User: How can a nanobody grip a mostly helical site that mixes small nonpolar side chains with charged ones? The target is a bacterial DUF523 domain-containing protein.

Target sequence: MARRSRRLILLAHCILNQNAVVQPLARAPAVLQGVVSACVEAGVGLLQLPCPEMVARGPERAQDDRRGYDNDAYRALCRNLLAPLVAQVRAYRDAGYEVVGLVGIGNSPSCGLDTTNEGGARPGRGVFMEELLALLPELEGRYLEVPRRYGQDPAVTAAFDVRLQSFCAKGDLP

Starting nanobody: QVQLVESGGGLVQVGGSLRLSCVVSGSISTLGEMGWYRQAPGKRREMVADIFAVGITVYAGSVKGRFTISRDNAKKTSYLQMNNVKPEDTGVYYCRLIGRGDYWGQGTQVTVSS

The predicted pose of the binder on its target:
């Protein structure tokens, strides 16, 4: 049997590094442990996305919403940061590896997938994730997002961790 | 208490060069993203060049290859080197700082003469 699972998942940067989050919105001191544990237990390798907001404005940046980030300069930055990651994902796929999916951050102006922040929480997609899915459209419909109250509400947290375990455990079943 | 002061504007001949500076003063611990924008008479303010906190740069298509943005964090200064200027580069140039706040300078006039 092979040591490598040949399965991987793309994670928004802050799932593996809460130090990149705007301070009032951090949900843990270091990592979102439940999310990491669910992926590791499923035998799925973790491919961390860059944090475009930290790259653009630094770790001490003020909170902003989608209107502050939805511009040509930031979108060009996002594509620049994504290019080497997209090349890696394509190399894995060409070699027959399974990209299980993508995990974003609910209500994030950059990393939201079904919800974002623009004058408050609303349905929509973050700027960085719009650019990512334009480059890897096969990930459309193959994603979850960490809910707003993850790490604060035990029921929300537990429900998401269960959902993620199921998401990661799915494979080509007969 | 954060202030951005542009300097280096003025009259420049077509094909010439000009260097703009933007000095940040006041109580600020980190600089974040710095940019240069311009506004021609009767037109909207447009991004010219941007330099992100980690040093990555982006440029408007109309200036790419001719203008270079840089920064000196020790001097709290951003620079816009304008080479091979064209009449359409005429306008008021504003520096911008985004980090713990969003700040604009007062602007410096650049006029390209034939």

Expert: It has to cover nonpolar surface without burying charges or backbone groups unpaired. Every structure and verdict here, including any about binding, comes from computation rather than experiment. Numbering is sequential along each chain, not an antibody scheme.

Initially, the binder's CDR2 loop sets Phe52 against target Ala56, Ala73 and Leu77, while its Ala53 and Val54 hydrogen-bond backbone to backbone with the target's Val55–Ala56 stretch. Binder Glu33 and Arg100 form salt bridges with target Arg57 and Glu60, respectively.

User: What does the first round, F52P/G99N/R100K, do?

Expert: It is far inferior to the start by the score, with no reliable pose. Proline removes the aromatic ring and may distort CDR2, but the two CDR3 mutations could also be responsible.

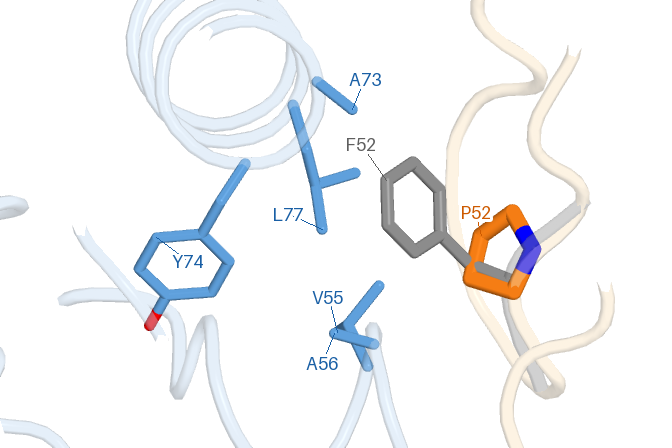
F52P overlaid on the earlier pose near target Ala56, Ala73 and Leu77, with the old side chain gray, the new orange and target residues blue. Only one of the repeated predictions is pictured each time, with dashes for its possible hydrogen bonds; the description keeps to bonds found in a majority of the models.

User: And I98V/G99A/R100I, all in CDR3?

Expert: This is inferior by the score. Binder Val98 still meets target Arg57, but position 99 loses its backbone hydrogen bond to target Ala62, and uncharged Ile100 cannot pair with target Glu60. Those polar losses plausibly outweigh some new packing elsewhere.

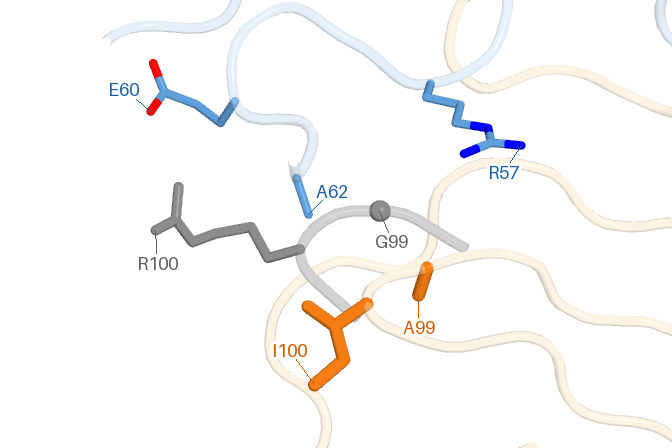
G99A and R100I beside target Arg57, Glu60 and Ala62.

User: How does F52L/G99S fare?

Expert: The score falls far below the running best, and no dependable pose emerges. Leucine may cover the nonpolar patch less well than phenylalanine, though serine could also disturb CDR3.

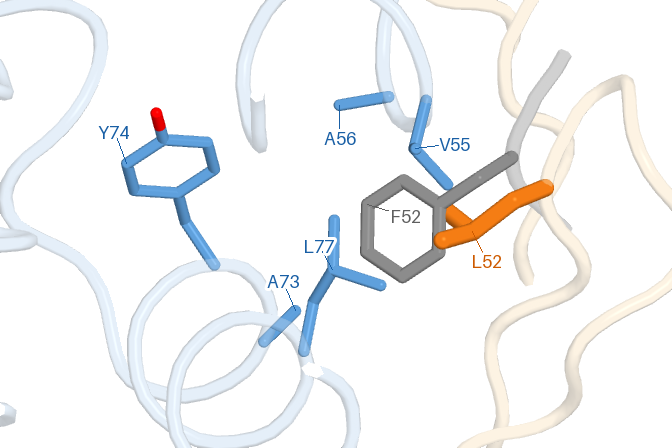
F52L near target Ala56, Ala73 and Leu77.

User: What about F52Y alone?

Expert: It is far inferior. Binder Tyr52 still touches target Ala56 and Leu77 and hydrogen-bonds to the Ala73 backbone, but binder residues 53 and 54 lose their backbone bonds to target Val55. Accommodating the hydroxyl seems to pull the loop out of register.

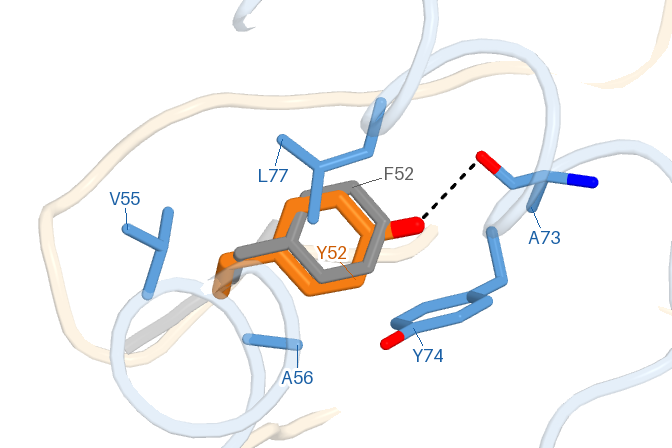
F52Y among target Val55, Ala56, Ala73 and Leu77.

User: What happens with G32K/F52V/R100H?

Expert: By the score it is far inferior, and its placement is uncertain. Valine shrinks binder residue 52, lysine adds positive charge near target Arg57, and histidine is a poor salt-bridge partner for target Glu60. Any of these could hurt.

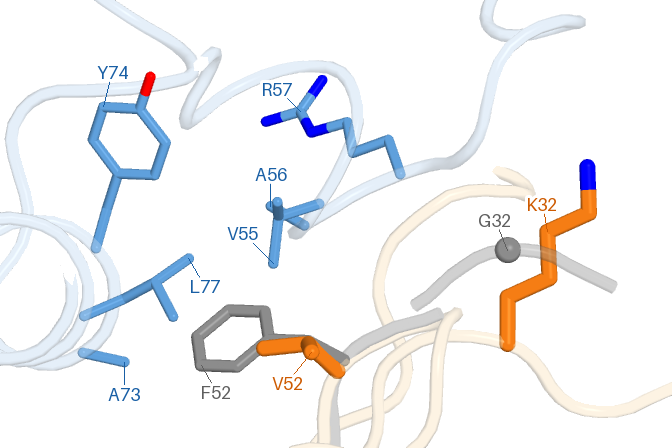
F52V and G32K near target Ala56, Arg57 and Leu77.

User: And D50Y, in CDR2?

Expert: The score is essentially unchanged, so the start remains the running best. Binder Tyr50 rests on target Ala73, which aspartate only grazed. The pose shifts and both backbone bonds to target Val55 disappear, perhaps cancelling the gain.

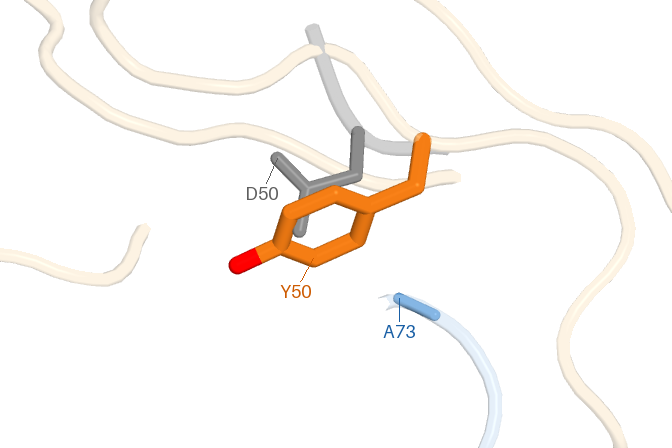
D50Y beside target Ala73.

User: Where does E33S/F52M/V54T land?

Expert: About level, so it is not kept. Binder Met52 preserves phenylalanine's contacts, and Thr54 hydrogen-bonds to the target's Val55 backbone. In the shifted pose, these may offset losing the salt bridge to target Arg57 and binder Ala53's backbone bonds.

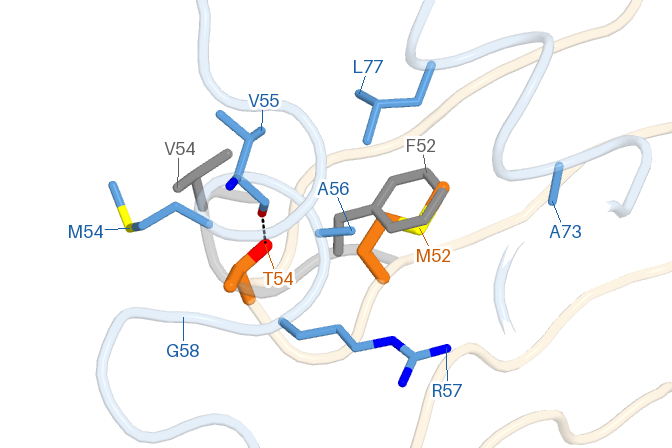
F52M and V54T near target Val55, Ala56, Arg57 and Leu77.

User: What of T30Y/F52Y/A53V?

Expert: This variant is far inferior, without a trustworthy pose. F52Y was damaging alone and may suffice to explain it, leaving the other two mutations hard to judge.

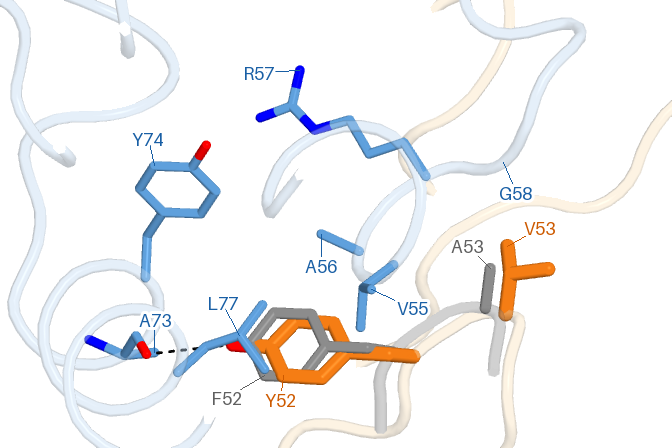
A53V and F52Y near target Ala56, Arg57 and Ala73.

User: How about G32N/D50Y/A53V?

Expert: It is superior by the score and becomes the running best. Binder Tyr50 covers target Ala73, Val53 lies against target Arg57 while keeping a backbone bond to Ala56, and Asn32 has no lasting contact. The pose shifts, letting the binder's framework Tyr37 hydrogen-bond to target Asp72. D50Y alone was neutral, so the gain probably needs at least one of its companions.

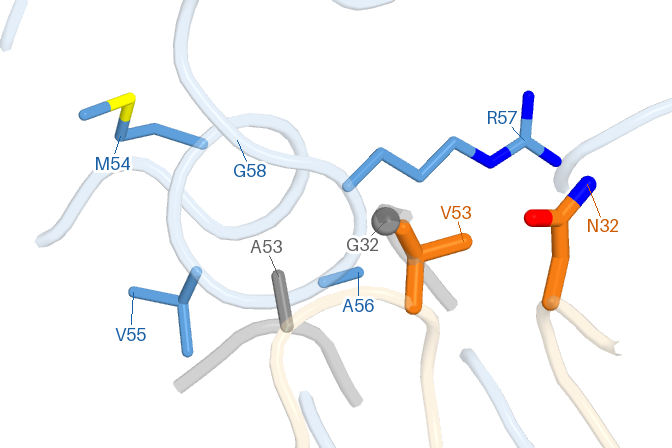
A53V and G32N near target Val55, Ala56 and Arg57.

User: On that design, what does F52V/V54Q/I56F do?

Expert: It comes out far inferior, with no convincing pose. All three replaced residues touched the target's nonpolar patch, the phenylalanine now reaching target Tyr74 too. Reshaping them together probably spoils the fit.

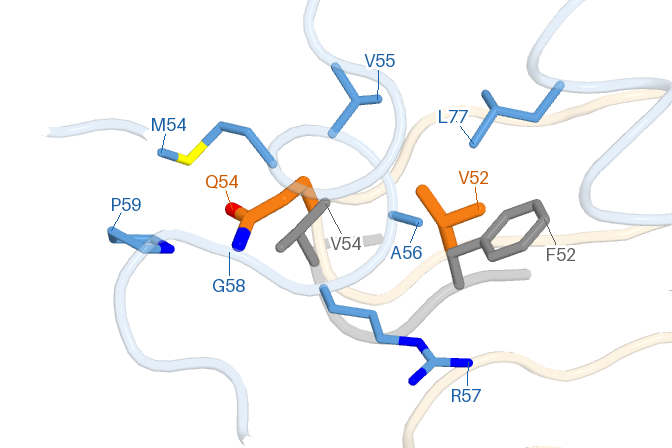
V54Q and F52V near target Val55, Ala56, Arg57 and Leu77.

User: And V53A/V58A?

Expert: The score marks it far inferior, and the complex cannot be placed reliably. Binder Val53 leaned on target Arg57, and binder Val58 on target Ala76 and Leu77. Trimming both likely removes packing this pose needs, although the start tolerated alanine at 53.

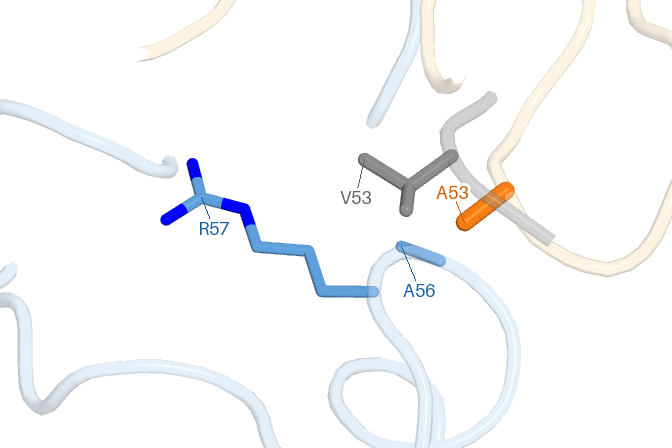
V53A beside target Ala56 and Arg57.

User: What does V54T do by itself?

Expert: It is superior, and is carried forward. Binder Thr54 keeps valine's contacts with target Ala56 and Arg57 and adds hydrogen bonds to the backbone of target Val55 and Ala56. Threonine has nearly valine's shape, so its hydroxyl apparently satisfies backbone groups at little steric cost.

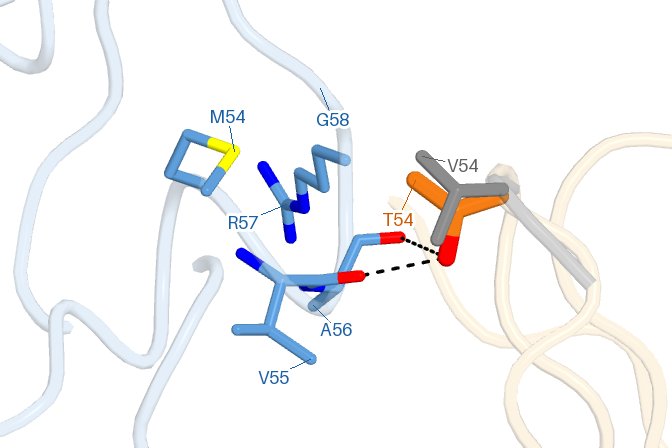
V54T beside target Val55, Ala56 and Arg57.

User: What comes of V53I/T54I/I56V?

Expert: The result is inferior by the score. Binder Ile53 behaves like valine, but Ile54 loses threonine's hydrogen bonds, and the shorter Val56 no longer reaches target Leu77. Those two losses are the likely causes.

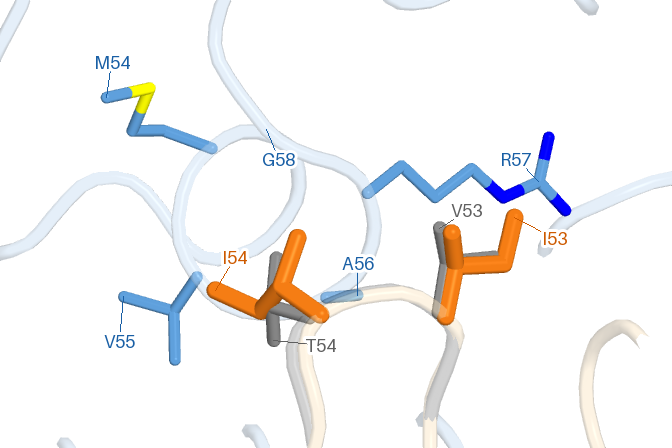
T54I and V53I near target Val55, Ala56 and Arg57.

User: And Y50D/T54V/I56E?

Expert: Against the running best, it is far inferior. Binder residue 54 loses its hydroxyl, and Glu56 puts a charge against nonpolar target Leu77. With aspartate back at 50, the pose shifts and binder Tyr37 lets go of target Asp72. Each could contribute.

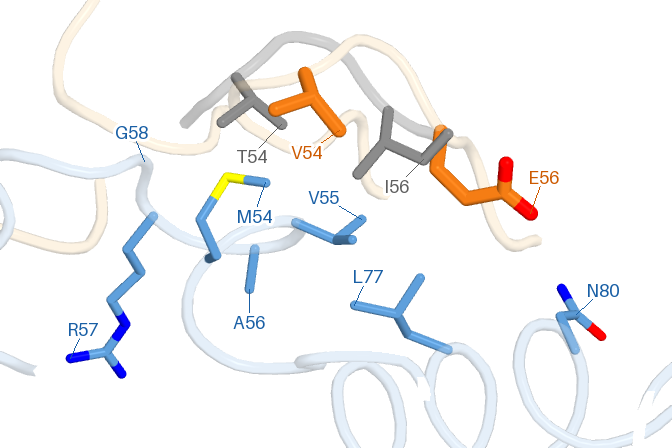
T54V and I56E near target Val55, Ala56 and Leu77.

User: How does E33I/I56Y compare?

Expert: It is superior by the score and takes over as the running best. Binder Ile33 trades the salt bridge with target Arg57 for contact with Ala73. Binder Tyr56 keeps target Val55 and Leu77 and extends to Leu81. Binder Arg100 gains salt bridges to target Asp64 and Asp65, while binder Val53 loses its backbone bond. Wider nonpolar coverage may help, but neither mutation is tested alone.

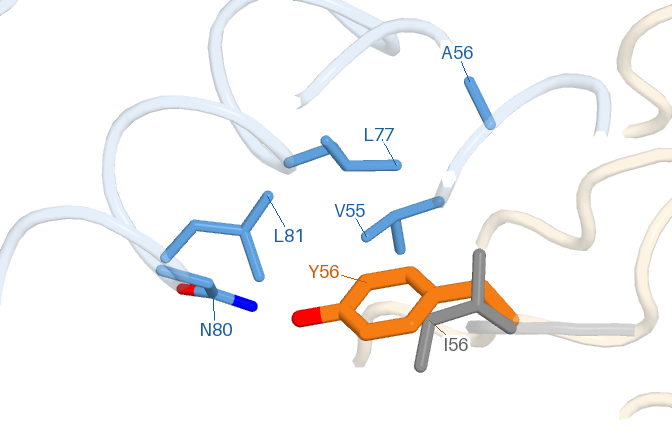
I56Y against target Val55, Leu77 and Leu81.

User: What about V53I/V58I?

Expert: The score hardly moves, so neither is kept. Binder Ile53 meets target Arg57 as valine did. Binder Ile58 sits more firmly on target Ala76 and Leu77, but binder Tyr50 loses its packing against target Asp72, possibly an even trade.

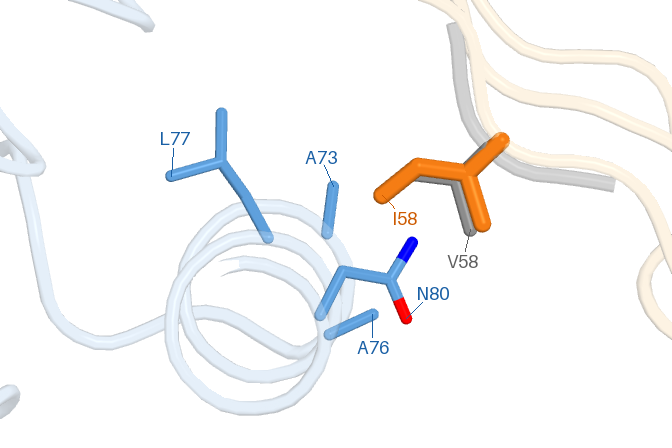
V58I near target Ala76, Leu77 and Asn80.

User: And F52L/R96P?

Expert: It is far inferior, with no credible pose. The binder loses both its central ring and Arg96's salt bridge to target Asp72, and proline may bend the base of CDR3. Their effects cannot be separated.

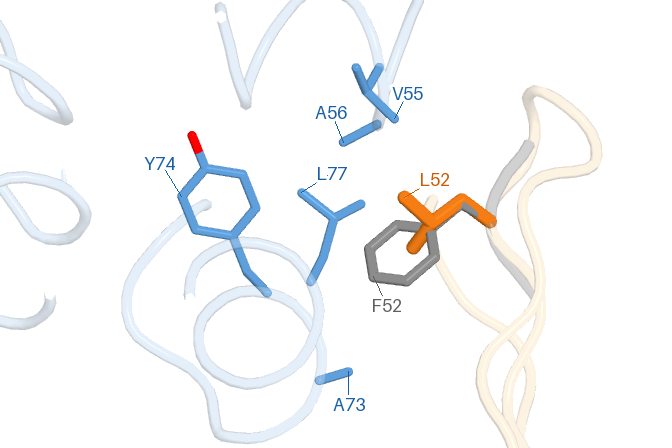
F52L overlaid on the earlier pose near target Ala56, Ala73, Tyr74 and Leu77.

User: Which design is best overall?

Expert: The one carrying G32N/E33I/D50Y/A53V/V54T/I56Y. It is far superior to the start by the score, with a confidently predicted interface.

Final sequence: QVQLVESGGGLVQVGGSLRLSCVVSGSISTLNIMGWYRQAPGKRREMVAYIFVTGYTVYAGSVKGRFTISRDNAKKTSYLQMNNVKPEDTGVYYCRLIGRGDYWGQGTQVTVSS

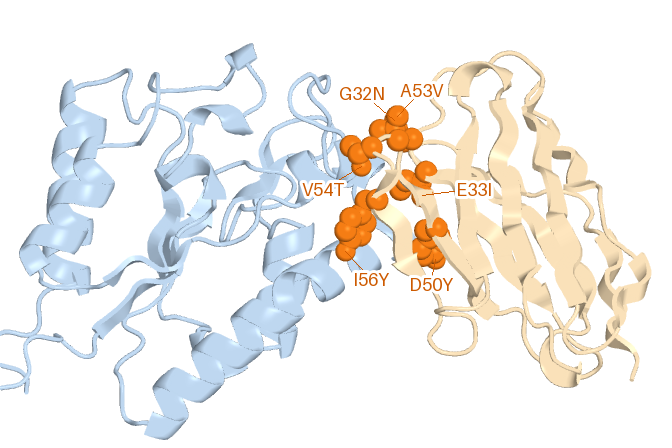
The whole final complex, target pale blue and binder pale orange, with side chains that differ from the start as orange spheres.

User: What does this target want from a binder?

Expert: The predictions favor a nonpolar core centered on binder Phe52, against target Ala56, Ala73, Tyr74 and Leu77. Around it, binder Ile33 and Tyr50 cover target Ala73, Val53 rests on target Arg57, and the large Tyr56 spans target Val55, Leu77 and Leu81. Binder position 54 suits threonine, whose hydroxyl can reach the target's backbone.

At the acidic edge, they favor hydrogen-bond donors and positive charge: binder Tyr37, Tyr50 and Arg96 for target Asp72, and binder Arg100 for target Asp64 and Asp65, despite the like charge of target Arg67 nearby.

They disfavor tyrosine at binder position 52, and shrinking 53 and 58 together. Proline, valine or leucine at 52, glutamate at 56, and replacing Arg96 or Arg100 also look risky, though these appear only alongside other mutations. Methionine is the only substitute at 52 seen in a design that holds its score.